The target was a Fusobacterium acyl-CoA thioester hydrolase of the YbgC/YbaW family.

Target sequence: MFVFNYRIQKDDINYGGHVGNERALLFFQMVRMRFFEFLGVSEMDLGDGNGVIQKNAFVEYNRELFLNDTISIKIVNIEFSKLSFNIKYEIYNESNEKVINGSTLLVCFDYSNRKVKKLPDSFKEKVLKLA

Starting nanobody, numbered sequentially: QVQLQESGGGLVQPGGSLRLSCAASGDISRFKVMGWYRQSPGKQRELVATIHSDGSTFHVYSVKGRFTISRENAKNAWYLQMNSLKPEDTGVYYCHAMGRNGDESWGQGTQVTVSS

All structures, and all verdicts on whether an edit helped or hurt binding, were computed rather than measured.

## Mutant 1: F58N+R100Y

When F58N+R100Y was introduced, the predicted complex was much weaker than that of the starting design, the first reference. The binder's Phe58, in CDR2, had covered the target loop around Val41 and Asp45. Its Arg100, in CDR3, had hydrogen-bonded to the backbone of target Met1, Val3 and Leu130 and rested against Phe38. The mutant could not be placed reliably, and neither edit could be blamed individually.

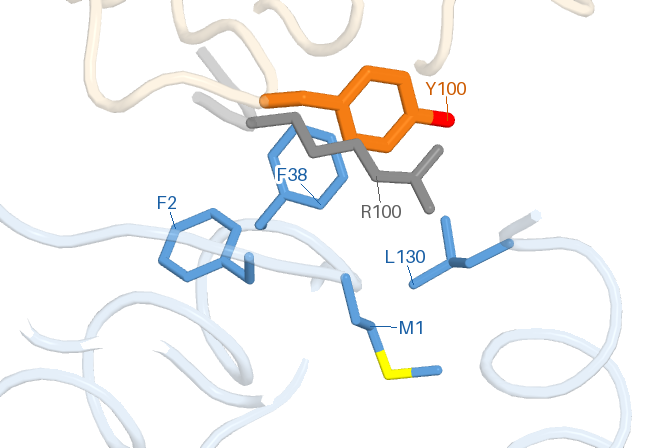
R100Y near target Met1, Phe2, Phe38 and Leu130, with the old side chain gray, the new one orange and the target's residues blue. In every panel, a dashed line is a polar contact in that particular model; the text counts only contacts that most of the models share.

## Mutant 2: G99R

With G99R applied, predicted binding went down sharply. Gly99 in CDR3 had only grazed target Phe2 and Phe38, yet arginine left no dependable binding mode. The loop may have needed glycine's small size or backbone freedom.

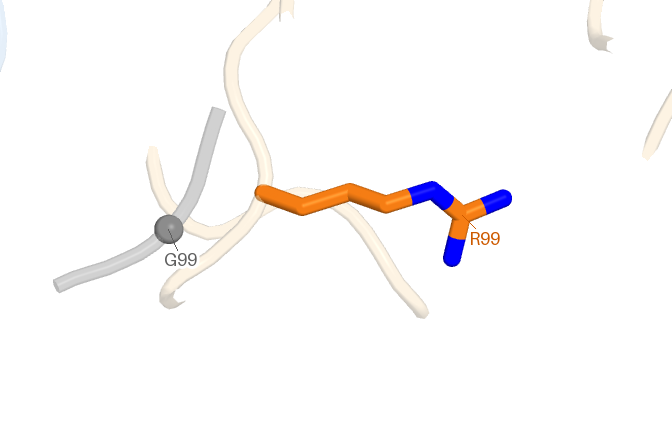
G99R, with no target residue close enough to be drawn.

## Mutant 3: G102N

G102N made predicted binding stronger and became the reference. Gly102 in CDR3 had formed a backbone hydrogen bond with target Val3. Asn102 instead lay against Phe4 and Asn5 on that strand and hydrogen-bonded to the Asn5 backbone, a natural job for a short amide.

Elsewhere, binder Leu47 gained contact with target Val41, and binder Thr50 bonded to the target's Gly40 backbone. Binder Tyr37 lost its bond to target Glu37, while Arg100 lost its Val3 bond and its packing against Leu130.

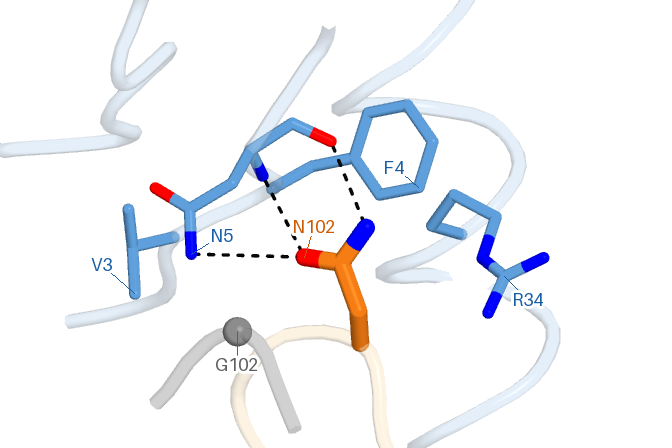
G102N with target Val3, Phe4, Asn5 and Arg34.

## Mutant 4: N102Y

As a variant of the reference, N102Y was predicted to be a far weaker binder. It removed the amide that had sat against target Phe4 and Asn5, and no trustworthy complex emerged. The ring was probably too bulky for a spot that had accepted glycine and asparagine.

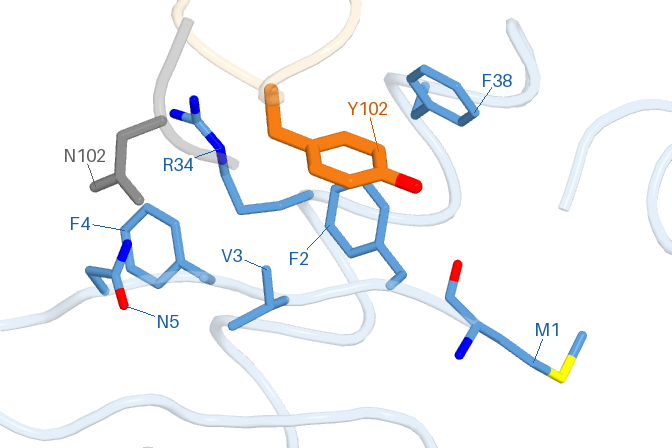
N102Y laid onto the earlier design's pose, near target Met1 through Asn5, Arg34 and Phe38.

## Mutant 5: D54Y+R100I

Relative to the reference, D54Y+R100I greatly weakened the predicted association. Asp54 in CDR2 had formed a salt bridge with target Lys129, while binder Arg100 had bonded to the Met1 and Leu130 backbones and touched Phe38. Neither replacement could reproduce those polar interactions, which may explain why the model found no convincing placement.

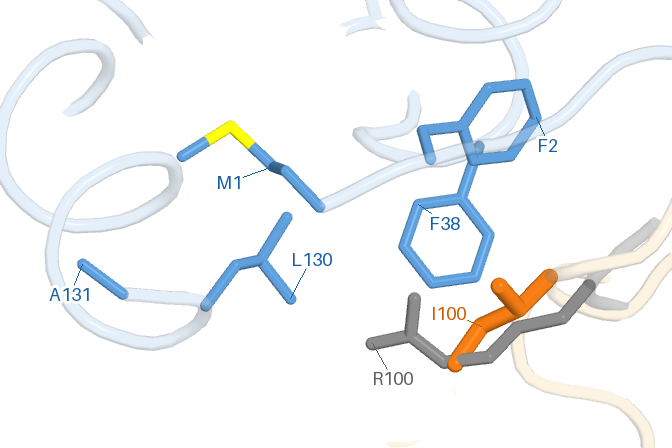
R100I with target Met1, Phe2, Phe38, Leu130 and Ala131.

## Mutant 6: H52E+N101E

H52E+N101E favored binding in the model and became the reference, with G102N retained. His52 in CDR2 had bonded to the backbone of target Phe38 and leaned on Leu130; Glu52 instead formed a salt bridge with target Lys126. In CDR3, Asn101 had only brushed target Val3 and Asn5, whereas Glu101 settled against Val3.

An acid plausibly suited the helix carrying Lys126 and Lys129, but the gain could not be divided between the two edits.

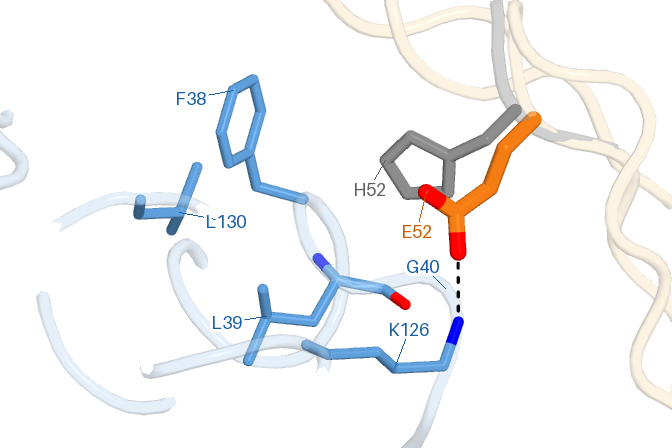
H52E with target Phe38, Leu39, Gly40, Lys126 and Leu130.

## Mutant 7: E52P+F58M

When E52P+F58M was introduced, the modelled complex was much weaker. Pro52 gave up the salt bridge to target Lys126 and kept no stable contact. Binder Phe58 had lain across target Val41, Asp45, Leu46 and Gly47, but Met58 merely skimmed Gly40 and Val41.

Binder Leu47 and Tyr61 also lost packing against this loop, and the return of the bond from binder Tyr37 to target Glu37 did not compensate.

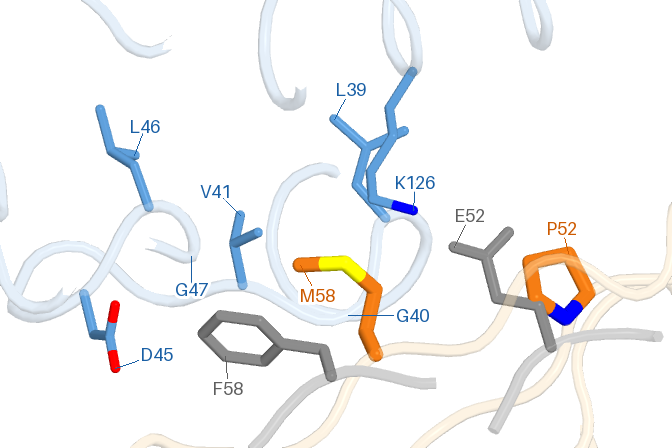
F58M and E52P with target Leu39 through Val41, Asp45 through Gly47, and Lys126.

## Mutant 8: E52D

With E52D applied, predicted binding went down. Asp52 kept the charge but, unlike glutamate, made no lasting target contact, probably because it was one methylene too short to reach target Lys126. The neighboring bridge from binder Asp54 to target Lys129 disappeared too.

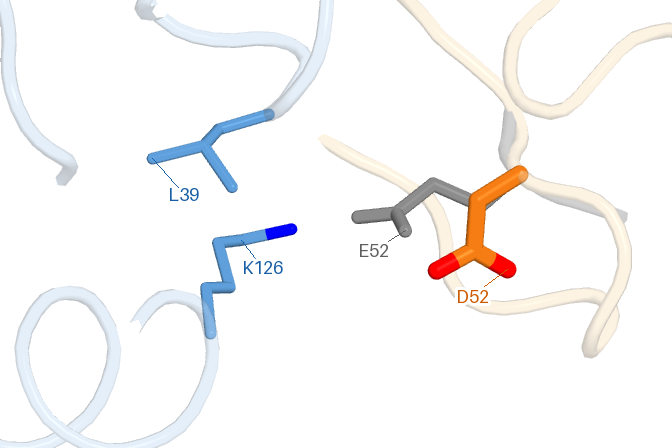
E52D with target Leu39 and Lys126.

## Mutant 9: R100P

R100P made predicted binding much weaker. Arg100, by now just resting against target Phe38, gave way to a proline with no consistent contact. The binder shifted: its Met98 left target Phe2 and Arg34, and its Asn102 left Phe4. Proline's constrained backbone may have reshaped CDR3, spreading the damage beyond the edited site.

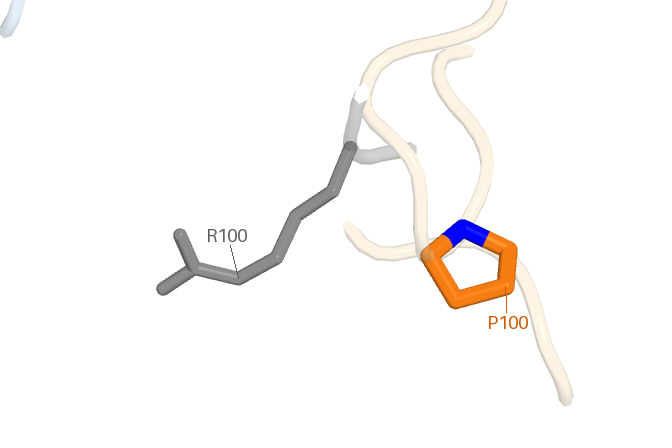
R100P, with the old binder laid onto the new pose and no target residue near enough to be drawn.

## Mutant 10: F58G+E104L

As a variant of the reference, F58G+E104L was predicted to bind far more weakly. Gly58 removed the ring covering the target loop. Leu104 in CDR3 removed a salt bridge to target Arg34, along with a like-charge approach to target Glu37. Any relief from that repulsion was apparently insufficient, and the binder's position became uncertain.

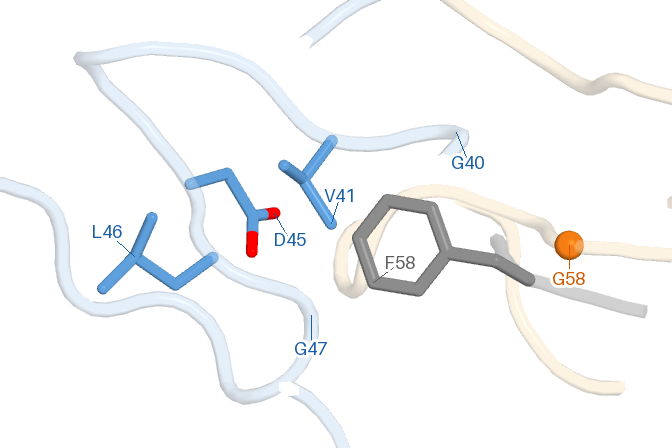
F58G with target Gly40, Val41, Asp45, Leu46 and Gly47.

## Mutant 11: G99R+E104K

Relative to the reference, G99R+E104K greatly weakened the modelled association. Binder Gly99 had lightly touched target Phe38, and Glu104 had paired with target Arg34. Lysine might have suited target Glu37 but repelled Arg34. No reliable complex formed, though G99R alone had done that to the starting design, so this said little about the charge reversal.

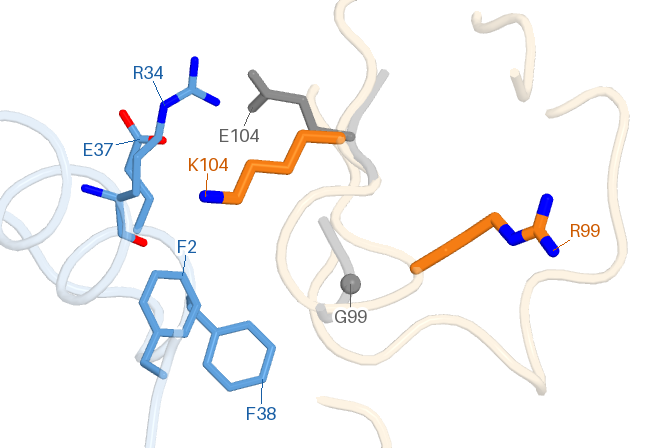
E104K and G99R laid onto the earlier design's pose, near target Phe2, Arg34, Glu37 and Phe38.

## Mutant 12: F58Y

F58Y strongly disfavored binding in the model. Tyr58 gained a hydrogen bond to target Asp45 and still touched Asp45 and Gly47, but lost phenylalanine's contacts with Val41 and Leu46. Binder Tyr61 also lost its backbone bond to Asp45 and its contact with Gly49. Accommodating the hydroxyl seemingly cost more in nonpolar fit than the new bond returned.

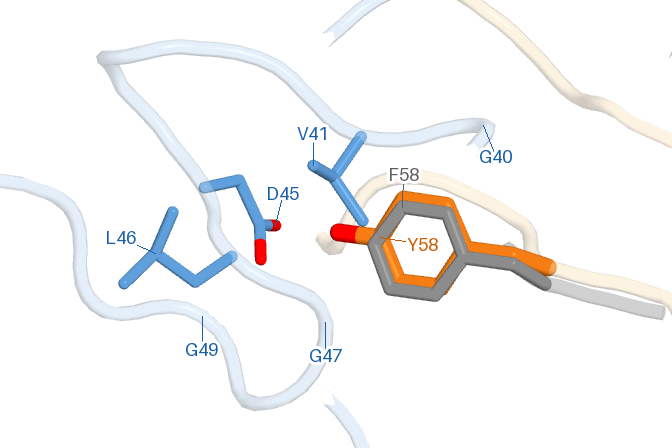
F58Y with target Gly40, Val41, Asp45 through Gly47, and Gly49.

## Mutant 13: M98A

When M98A was introduced, the predicted complex was much weaker. Met98 in CDR3 had nestled among target Phe2, Arg34, Glu37 and Phe38, spanning strand and helix. Alanine presumably left that space unfilled, and the model could no longer settle on a binding mode.

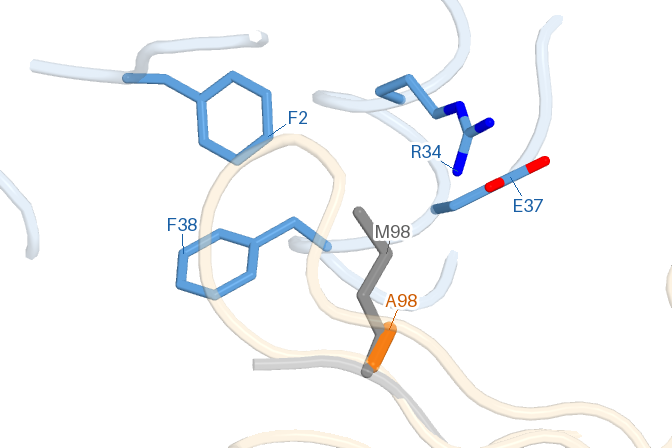
M98A laid onto the earlier design's pose, with target Phe2, Arg34, Glu37 and Phe38.

## Mutant 14: E101I

With E101I applied, predicted binding fell steeply. Glu101 had rested against target Val3, but Ile101 only grazed Val3 and Asn5, and binder Asn102 lost its packing against Asn5. A branched, nonpolar side chain may have fitted the strand poorly, though these small contact changes did not fully explain so large a drop.

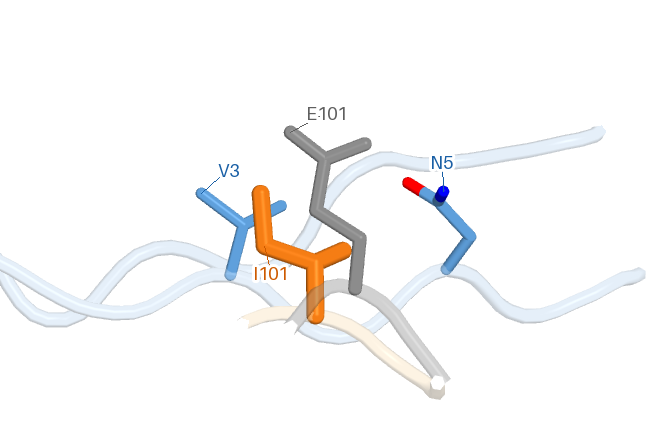
E101I with target Val3 and Asn5.

## Mutant 15: F58M+M98R

F58M+M98R made predicted binding much weaker. It replaced both the binder ring on the target loop and the methionine beside target Phe2 and Phe38, leaving no credible placement. Arg98 would have brought a positive charge close to target Arg34, but its effect was not separable from that of Met58.

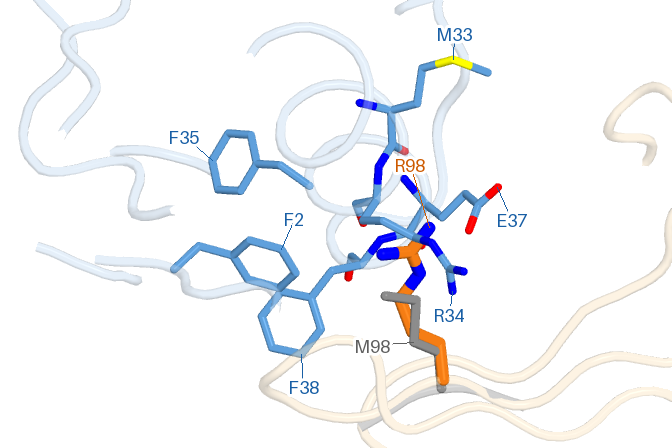
M98R laid onto the earlier design's pose, with target Phe2, Met33, Arg34, Phe35, Glu37 and Phe38.

## Mutant 16: F58L+M98N

As a variant of the reference, F58L+M98N was predicted to be a far weaker binder, again without a dependable complex. Leu58 lacked the flat face that had covered target Val41 and Leu46, and Asn98 offered a short polar group where methionine had met target Phe2 and Phe38. Either could have been responsible.

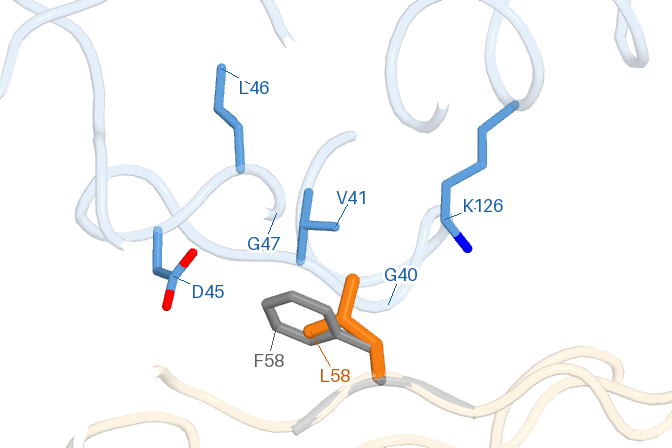
F58L laid onto the earlier design's pose, with target Gly40, Val41, Asp45 through Gly47, and Lys126.

## Mutant 17: K32V+N102Q

Relative to the reference, K32V+N102Q weakened the predicted association. Val32 in CDR1 touched target Phe38, as lysine had. Gln102, however, left target Phe4 and Asn5 for Phe2, Phe38 and a backbone hydrogen bond to Arg34.

Binder Lys64 gained a salt bridge with target Asp48, but binder Asp54 lost Lys129, and Met98 lost Phe2 and Arg34. The longer amide may have displaced Met98, although K32V could also have contributed.

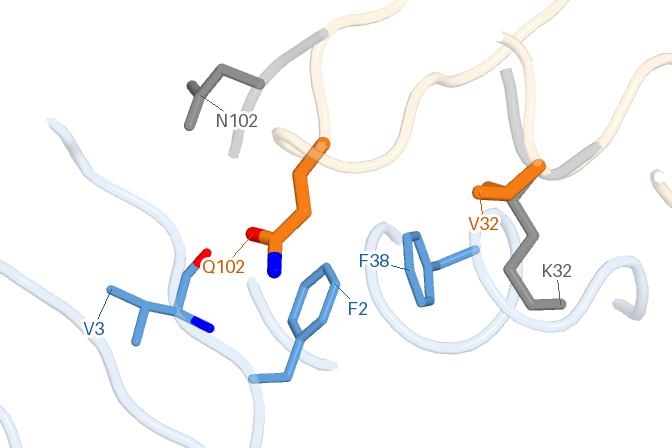
N102Q and K32V, with the old binder laid onto the new pose, near target Phe2, Val3 and Phe38.

## Mutant 18: D54Q+M98Y

D54Q+M98Y strongly disfavored binding in the model. Neutral Gln54 lost the bridge to target Lys129 and found no stable substitute. Tyr98 kept target Phe2 and Phe38 but lost Arg34 and Glu37, while binder Asn102 moved its backbone-directed bond from target Asn5 to Val3. Both the missing charge and the rigid ring were plausible causes.

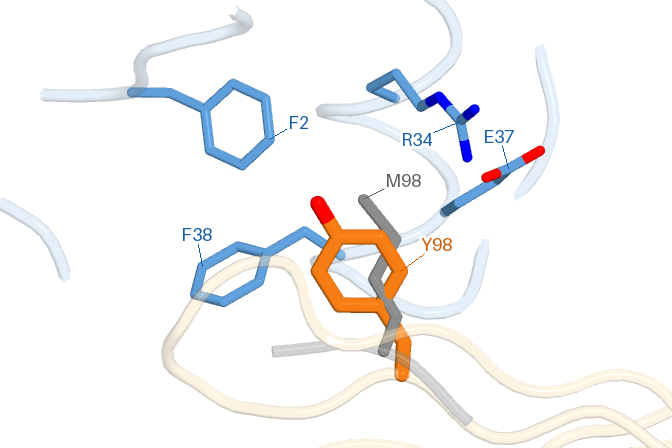
M98Y with target Phe2, Arg34, Glu37 and Phe38.

## The final design and what the target wants

The best design was mutant 6, carrying H52E+N101E+G102N. It was predicted to bind far better than the start, with moderate confidence in the modelled interface.

Final sequence: QVQLQESGGGLVQPGGSLRLSCAASGDISRFKVMGWYRQSPGKQRELVATIESDGSTFHVYSVKGRFTISRENAKNAWYLQMNSLKPEDTGVYYCHAMGRENDESWGQGTQVTVSS

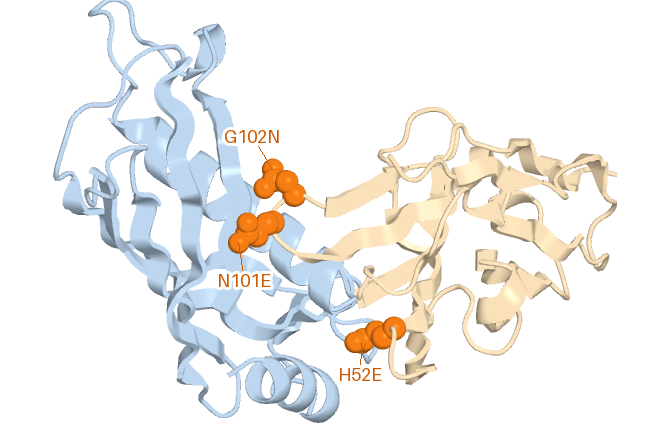
The whole final complex, with the target pale blue, the binder pale orange and the side chains that differ from the start as orange spheres.

The predictions favored a long, flexible, nonpolar side chain at binder position 98, with methionine lying between the target's Phe2 strand and Phe38 helix. They favored phenylalanine at 58 over the target's Val41 to Gly47 loop, supported by binder Leu47, Thr50, Val60 and Tyr61. Binder Lys32, Val33 and Arg100 surrounded target Phe38.

Along the target's first strand, the preferred residues were glutamate at binder position 101 and a short amide, asparagine, at 102. Binder acids met the target's positive charges: Glu52 reached Lys126, Asp54 paired with Lys129, and Glu104 with Arg34. The last two were never edited alone, so their importance was less certain.

The predictions argued against shortening the side chains at 52 or 98, adding a hydroxyl at 58, and placing arginine at 99, proline at 100, isoleucine at 101 or tyrosine at 102. Even conservative edits were costly in the model when they spoiled a side chain's reach or fit.